Target, the group 1 truncated hemoglobin of Blepharisma stoltei: MATNFERVGGHNAVVALIDGLYSKILANPITAAAFAGKDVNHVKAMQVEYWSEWLGSGTPYTGRSMADGHRGLNLSKEQFDLVAGFLLATLRELNLDEAYVNAVMAHAGGLESEIINL

Starting binder, a 124-residue nanobody: QVQLQESGGGLVQAGGSLRLSCTVSGRTDSNDVLGWFRQAAGKGREFVAAMIVGFGFTYHTDSVKGRFTISKDSAKNTMYLQMNSLKPEDTAVYYCAHLKDFTPNITPSDVLNWGQGTQVTVSS

Backbone model:
Amino acid sequence: MATNFERVGGHNAVVALIDGLYSKILANPITAAAFAGKDVNHVKAMQVEYWSEWLGSGTPYTGRSMADGHRGLNLSKEQFDLVAGFLLATLRELNLDEAYVNAVMAHAGGLESEIINL
Amino acid sequence: QVQLQESGGGLVQAGGSLRLSCTVSGRTDSNDVLGWFRQAAGKGREFVAAMIVGFGFTYHTDSVKGRFTISKDSAKNTMYLQMNSLKPEDTAVYYCAHLKDFTPNITPSDVLNWGQGTQVTVSS
Repeated sequence: MATNFERVGGHNAVVALIDGLYSKILANPITAAAFAGKDVNHVKAMQVEYWSEWLGSGTPYTGRSMADGHRGLNLSKEQFDLVAGFLLATLRELNLDEAYVNAVMAHAGGLESEIINL
Repeated sequence: QVQLQESGGGLVQAGGSLRLSCTVSGRTDSNDVLGWFRQAAGKGREFVAAMIVGFGFTYHTDSVKGRFTISKDSAKNTMYLQMNSLKPEDTAVYYCAHLKDFTPNITPSDVLNWGQGTQVTVSS
């Protein structure tokens, strides 16, 4: 049986999602500021692992919890909301089935309390 | 295709407040992006604020942060722009807009369709 990971296009699709997302993040000064001085390639690699595991890849996510990984970044509500909007735009560029778009957006929205209120 | 109708514009003194309304008709979903633009006399339309309807994710342009707040009433299918501490430079026709998506630099090219506009005039 095909996993959701396989159905969305596997590793290459998740990489495309994360590349598209971070391209938009870095193109906006407000969201780009959250990553000043960070190893963006490492951050992107961790995001690929996270979303791949969530989609059922069978490969475990090896990074820190969402809360621990975001501790000390001081992400604002504004930054979070912009990133969520860029995520939606990138999901639509990939022409994924709307059920997957909705599932990703619902999951990402649920992460807000783990990311900005610490 | 959603249909958009603005109301609530008018004449107000500097420092005053207005609330603009945008009645939204037609089918919408939680991922729709709605927003406000404005056009001062002799200028192009510029982005003011936007939101993703079902999630309450919002973004405001720098010149209005802390003064304007975009919001919605999902029960009435109505979007609002609360405008406080108004300045003469806020004088413009305000347009409700259905946007394709958030982009890193939101411009009129991101708009799928517009409302008819409502005039806001801020006197000194």

The site is largely helical. The target's Phe80, Ala84, Leu88 and Met105 form a nonpolar patch, with Asp81, Arg92, Glu98 and Asn102 offering polar partners. All three binder loops, CDR1 to CDR3, touch the target. Residues are numbered sequentially along each chain, without an antibody scheme, and all mutations are in the binder. Every structure and outcome here is a computed prediction, not an assay result.

## Mutant 1

True or false: N31W with Y59F is predicted to bind less tightly than the starting design?

True, far less. In CDR1, Asn31 hydrogen-bonds to target Asn102, while Tyr59 in CDR2 rests against target Ile30 and Leu82. Tryptophan may be too bulky, but the mutant cannot be placed reliably, and either mutation could be responsible. Neither is kept.

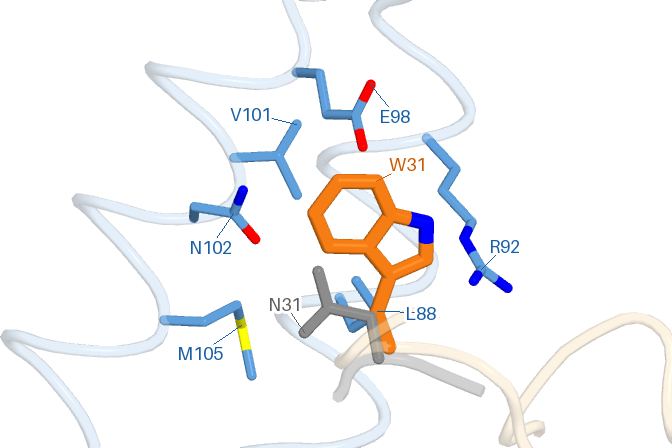
N31W, with the old side chain gray and the new orange, beside target Leu88, Asn102 and Met105 in blue. These views use one predicted model apiece and draw its polar contacts as dashes; the text goes by what most predictions agree on, which may be fewer bonds.

## Mutant 2

Would passing over N31Y, F57S and D101E mean missing a better binder?

Yes, predicted binding improves, making this the best design so far. Tyr31 lies against target Leu88, Asn102 and Met105, keeping the backbone hydrogen bond to Arg92. In CDR2, Ser57 trades phenylalanine's broad packing for a hydrogen bond to target Asp81. In CDR3, Glu101 loses the salt bridge to target Arg92 and nears the like-charged Glu93. The gains presumably outweigh these costs, though no mutation is tested alone.

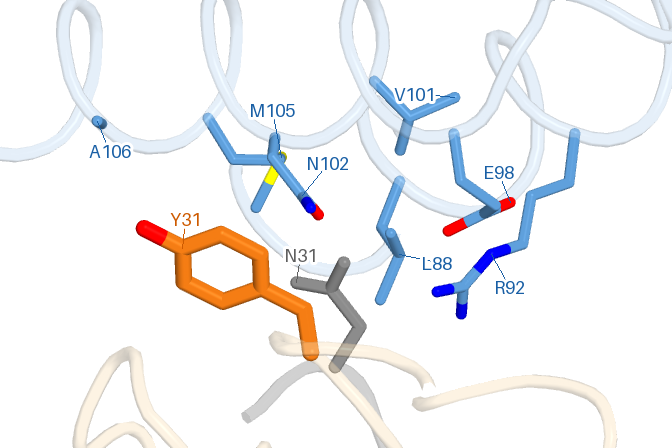
N31Y beside target Leu88, Arg92, Asn102 and Met105.

## Mutant 3

Does predicted binding survive I52L and P104F intact?

No, it weakens sharply, and both are discarded. Ile52 in CDR2 touches target Ala84, and Pro104 in CDR3 touches target Leu82. Altered branching or a large aromatic ring might spoil the fit, but no dependable complex emerges to check.

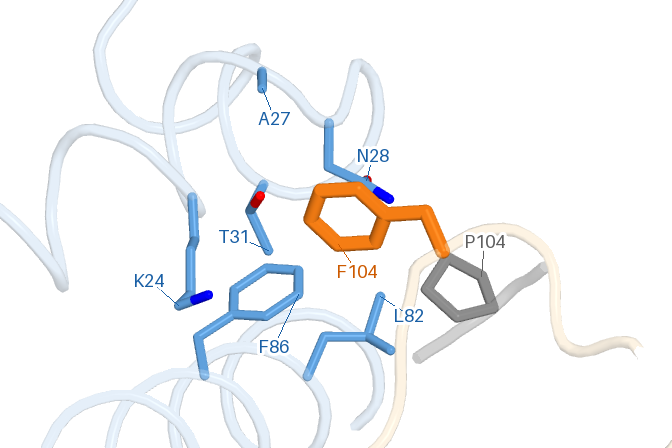
P104F overlaid on the earlier pose, near target Asn28, Leu82 and Phe86.

## Mutant 4

Is complex formation favoured or disfavoured by S30L and T103M?

Strongly disfavoured in the prediction, so neither stays. Leucine cannot reproduce the side-chain hydrogen bond from CDR1's Ser30 to target Asn102. Thr103 in CDR3 only grazes target Leu82 and Phe86, where methionine might crowd. Without a reliable structure, both explanations are guesses.

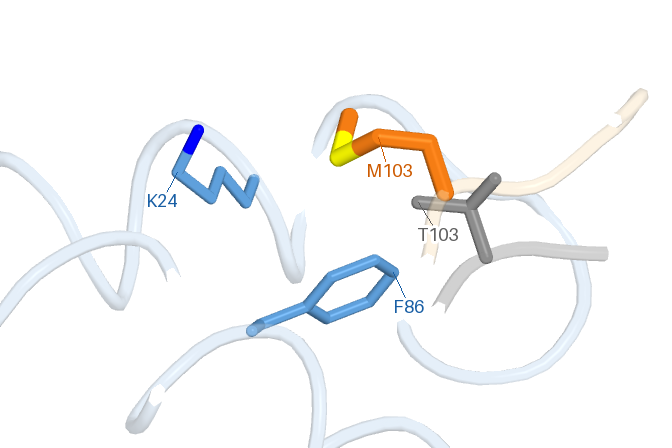
T103M overlaid on the earlier pose, near target Lys24 and Phe86.

## Mutant 5

How does S57N with P104F fare against the best design so far?

Far worse in predicted binding, and it is set aside without a settled pose. Asparagine may disturb Ser57's hydrogen bond to target Asp81. A second loss involving Phe104 casts suspicion on that ring without isolating it.

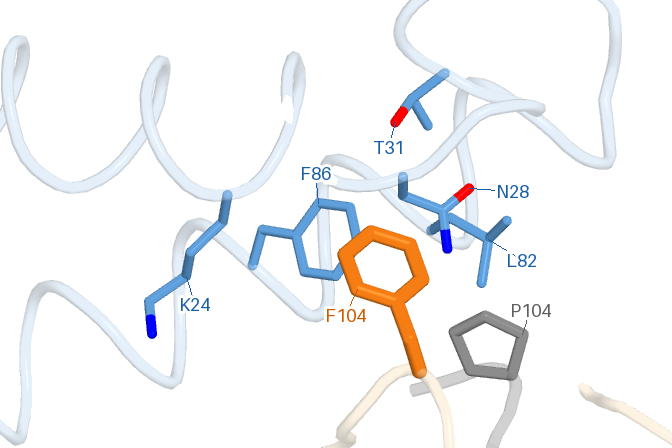
P104F overlaid on the earlier pose, near target Lys24, Asn28 and Leu82.

## Mutant 6

True or false: S30D with F55P lowers predicted affinity?

True, greatly, and the pair is dropped. Binder Ser30 bonds to target Asn102, while Phe55 in CDR2 covers target Phe80, Ala84, Met105 and Gly109. Proline removes that aromatic surface and constrains the backbone, a plausible cause, although the new contacts are uncertain.

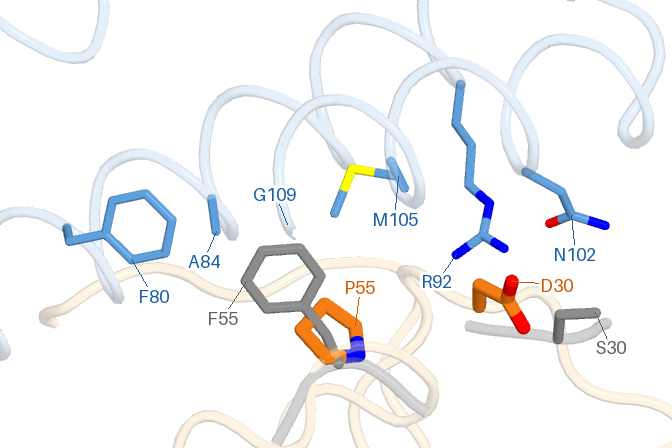
F55P and S30D overlaid on the earlier pose, near target Phe80, Asn102 and Met105.

## Mutant 7

Would passing over D29Q and Y31F mean missing a better binder?

No, predicted binding is about the same, and neither is adopted. In CDR1, Gln29 hydrogen-bonds to target Arg92 and Glu98, replacing a salt bridge to the first and repulsion from the second. Phe31 retains tyrosine's contacts, suggesting the ring matters more than the hydroxyl.

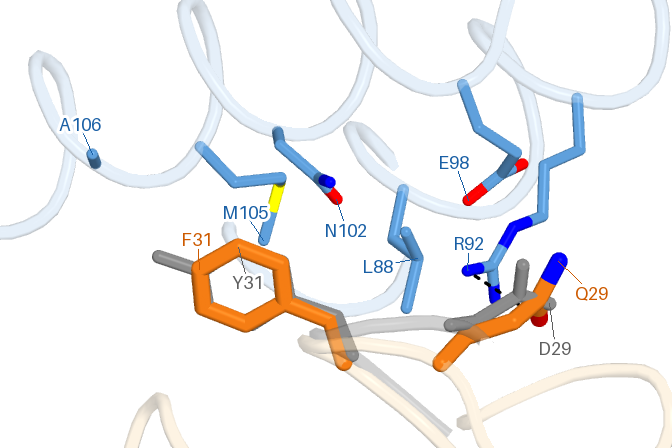
Y31F and D29Q beside target Leu88, Arg92, Glu98 and Met105.

## Mutant 8

Does predicted binding survive Y31D and F55Y intact?

No, it falls steeply, so both are rejected. Asp31 puts a charge where a ring meets target Leu88 and Met105, and Tyr55 brings a hydroxyl to the nonpolar patch. Either could be costly to bury, though the mutant's placement is unresolved.

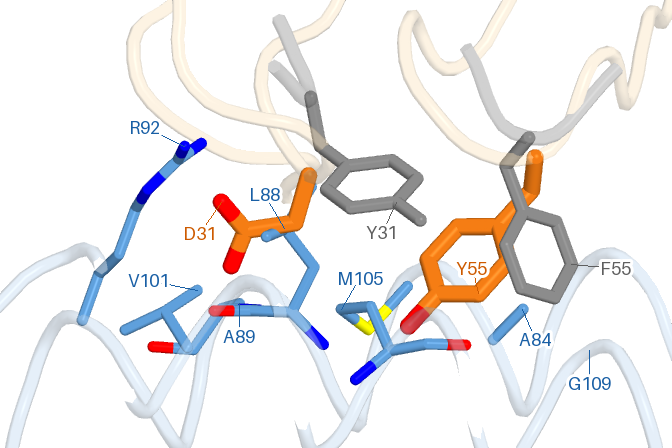
Y31D and F55Y overlaid on the earlier pose, near target Ala84, Leu88 and Met105.

## Mutant 9

Is complex formation favoured or disfavoured by F55I and F102L?

Heavily disfavoured, as computed, and neither is retained. Binder Phe55 covers the nonpolar patch, and Phe102 in CDR3 lies across target Asp81, Leu82 and Gly85. No trustworthy structure results, but smaller aliphatic side chains may cover these surfaces less well than flat rings.

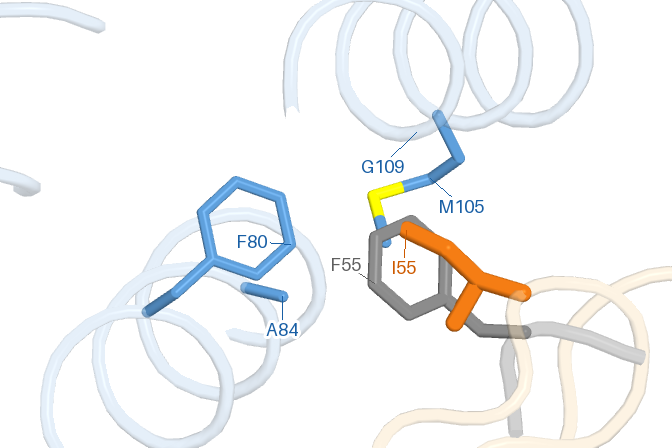
F55I beside target Phe80, Ala84, Met105 and Gly109.

## Mutant 10

How does D29R with T58G fare against the best design so far?

Much worse in predicted binding, so it is left behind. Arginine forfeits Asp29's salt bridge to target Arg92. Thr58 merely brushes target Asp81, but glycine could loosen CDR2. With no credible pose, the contacts cannot settle the cause.

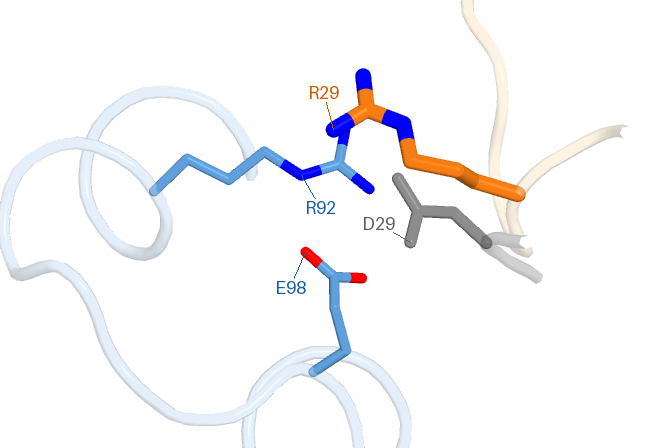
D29R beside target Arg92 and Glu98.

## Mutant 11

True or false: S30D with D32Y lowers predicted affinity?

False; modelled binding tightens, and both CDR1 mutations join the best design so far. Asp30 keeps the hydrogen bond to target Asn102 and adds packing against it. Tyr32 just reaches target Leu88, whereas Asp32 has no steady contact. Either could help, and Asp30's presence here points toward Pro55 as the trouble in mutant 6.

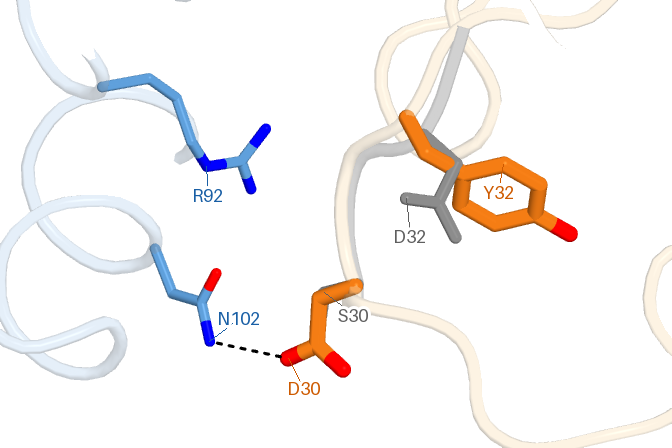
S30D and D32Y with target Arg92 and Asn102.

## Mutant 12

Would passing over D29N, Y31L and S57D mean missing a better binder?

No, predicted binding declines severely, and all three go. Asn29 lacks the charge that pairs with target Arg92, Leu31 lacks the ring that meets target Leu88 and Met105, and Asp57 may repel target Asp81. These are inferences, since the mutant has no clear binding orientation.

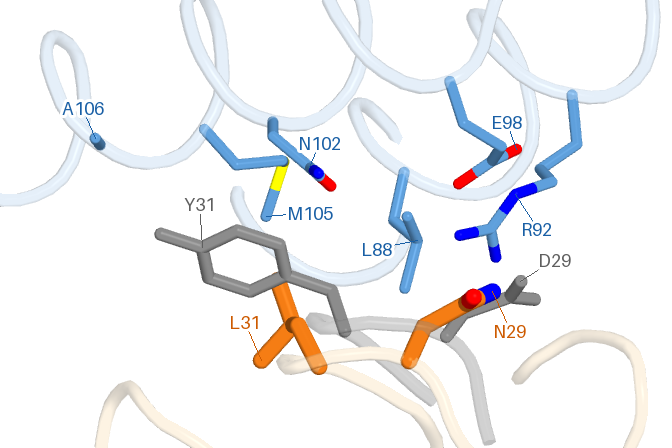
Y31L and D29N overlaid on the earlier pose, near target Leu88, Arg92 and Met105.

## Mutant 13

Does predicted binding survive D29K and P104D intact?

Yes, and it improves, so both are carried forward. Asp104 keeps contact with target Leu82, reaches Ile30 and hydrogen-bonds to Asn28. Binder Glu101 gains a salt bridge to target Lys24. Lys29 rests against target Glu98, now an opposite charge, but faces repulsion from Arg92. That looks like a trade, so the gain may come from CDR3.

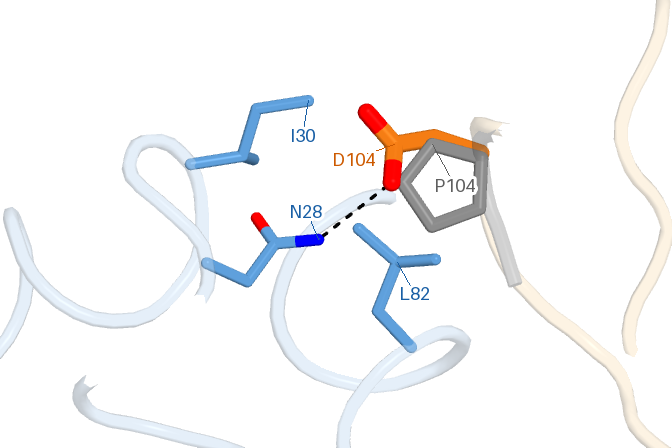
P104D beside target Asn28, Ile30 and Leu82.

## Mutant 14

Is complex formation favoured or disfavoured by I52G, F55Y and T103S?

Strongly disfavoured in the model, and none is kept. Gly52 loses target Ala84. Tyr55 shifts from target Phe80, Ala108 and Gly109 toward Gly85 and Leu88, while Ser103 remains peripheral. Binder Glu101 also loses its bridge to target Lys24. Disturbed CDR2 packing seems the likeliest cause.

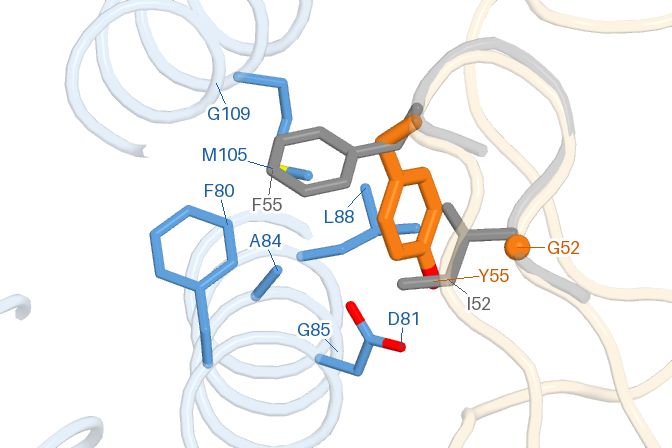
F55Y and I52G beside target Phe80, Ala84, Leu88 and Met105.

## Mutant 15

How does I52V with F55R fare against the best design so far?

Far worse in predicted binding, so neither is taken up. Valine shortens the side chain touching target Ala84, and arginine brings charge to the nonpolar patch. Both could undermine packing, but the new geometry is too uncertain to say.

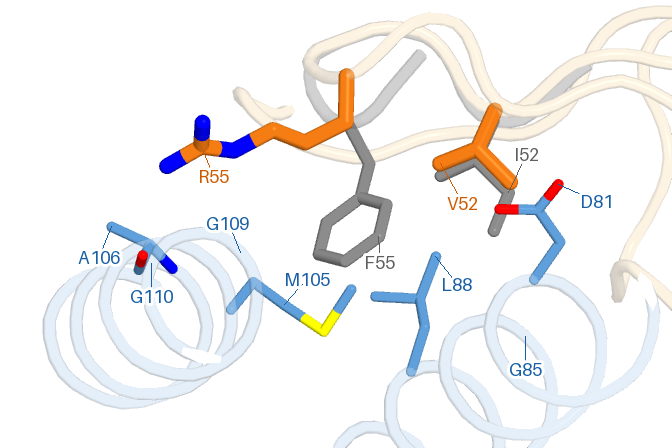
F55R and I52V overlaid on the earlier pose, near target Leu88, Met105 and Gly109.

## What the target wants

The best design overall is mutant 13, which carries D29K, S30D, N31Y, D32Y, F57S, D101E and P104D. It is predicted to bind far better than the start, with a confidently modelled interface.

Its sequence: QVQLQESGGGLVQAGGSLRLSCTVSGRTKDYYVLGWFRQAAGKGREFVAAMIVGFGSTYHTDSVKGRFTISKDSAKNTMYLQMNSLKPEDTAVYYCAHLKEFTDNITPSDVLNWGQGTQVTVSS

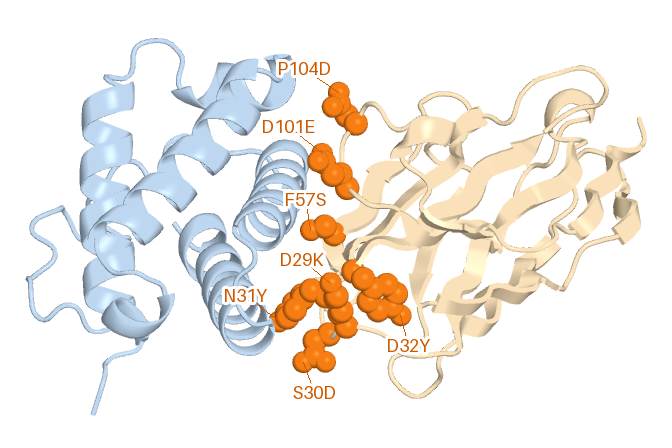
The final complex, with the target pale blue, the binder pale orange and side chains that differ from the start as orange spheres.

The predictions favour a nonpolar core with polar edges. In the binder's core, they favour tyrosine or phenylalanine at 31 against target Leu88 and Met105, Ile52 against target Ala84, Phe55 across target Phe80 and Met105, and Phe102 over target Gly85. Around it, short polar side chains make hydrogen bonds: binder Asp30, Ser57 and Asp104 to target Asn102, Asp81 and Asn28, respectively. Binder Glu101 pairs with target Lys24. Position 29 follows no simple charge rule, as lysine appears in a gain and arginine in a loss.

The predictions argue against replacing binder Phe55 or Ile52, even conservatively, and against tryptophan, aspartate or leucine at 31, asparagine or aspartate at 57, and phenylalanine at 104. Because every mutant combines mutations, these preferences for single positions remain inferences.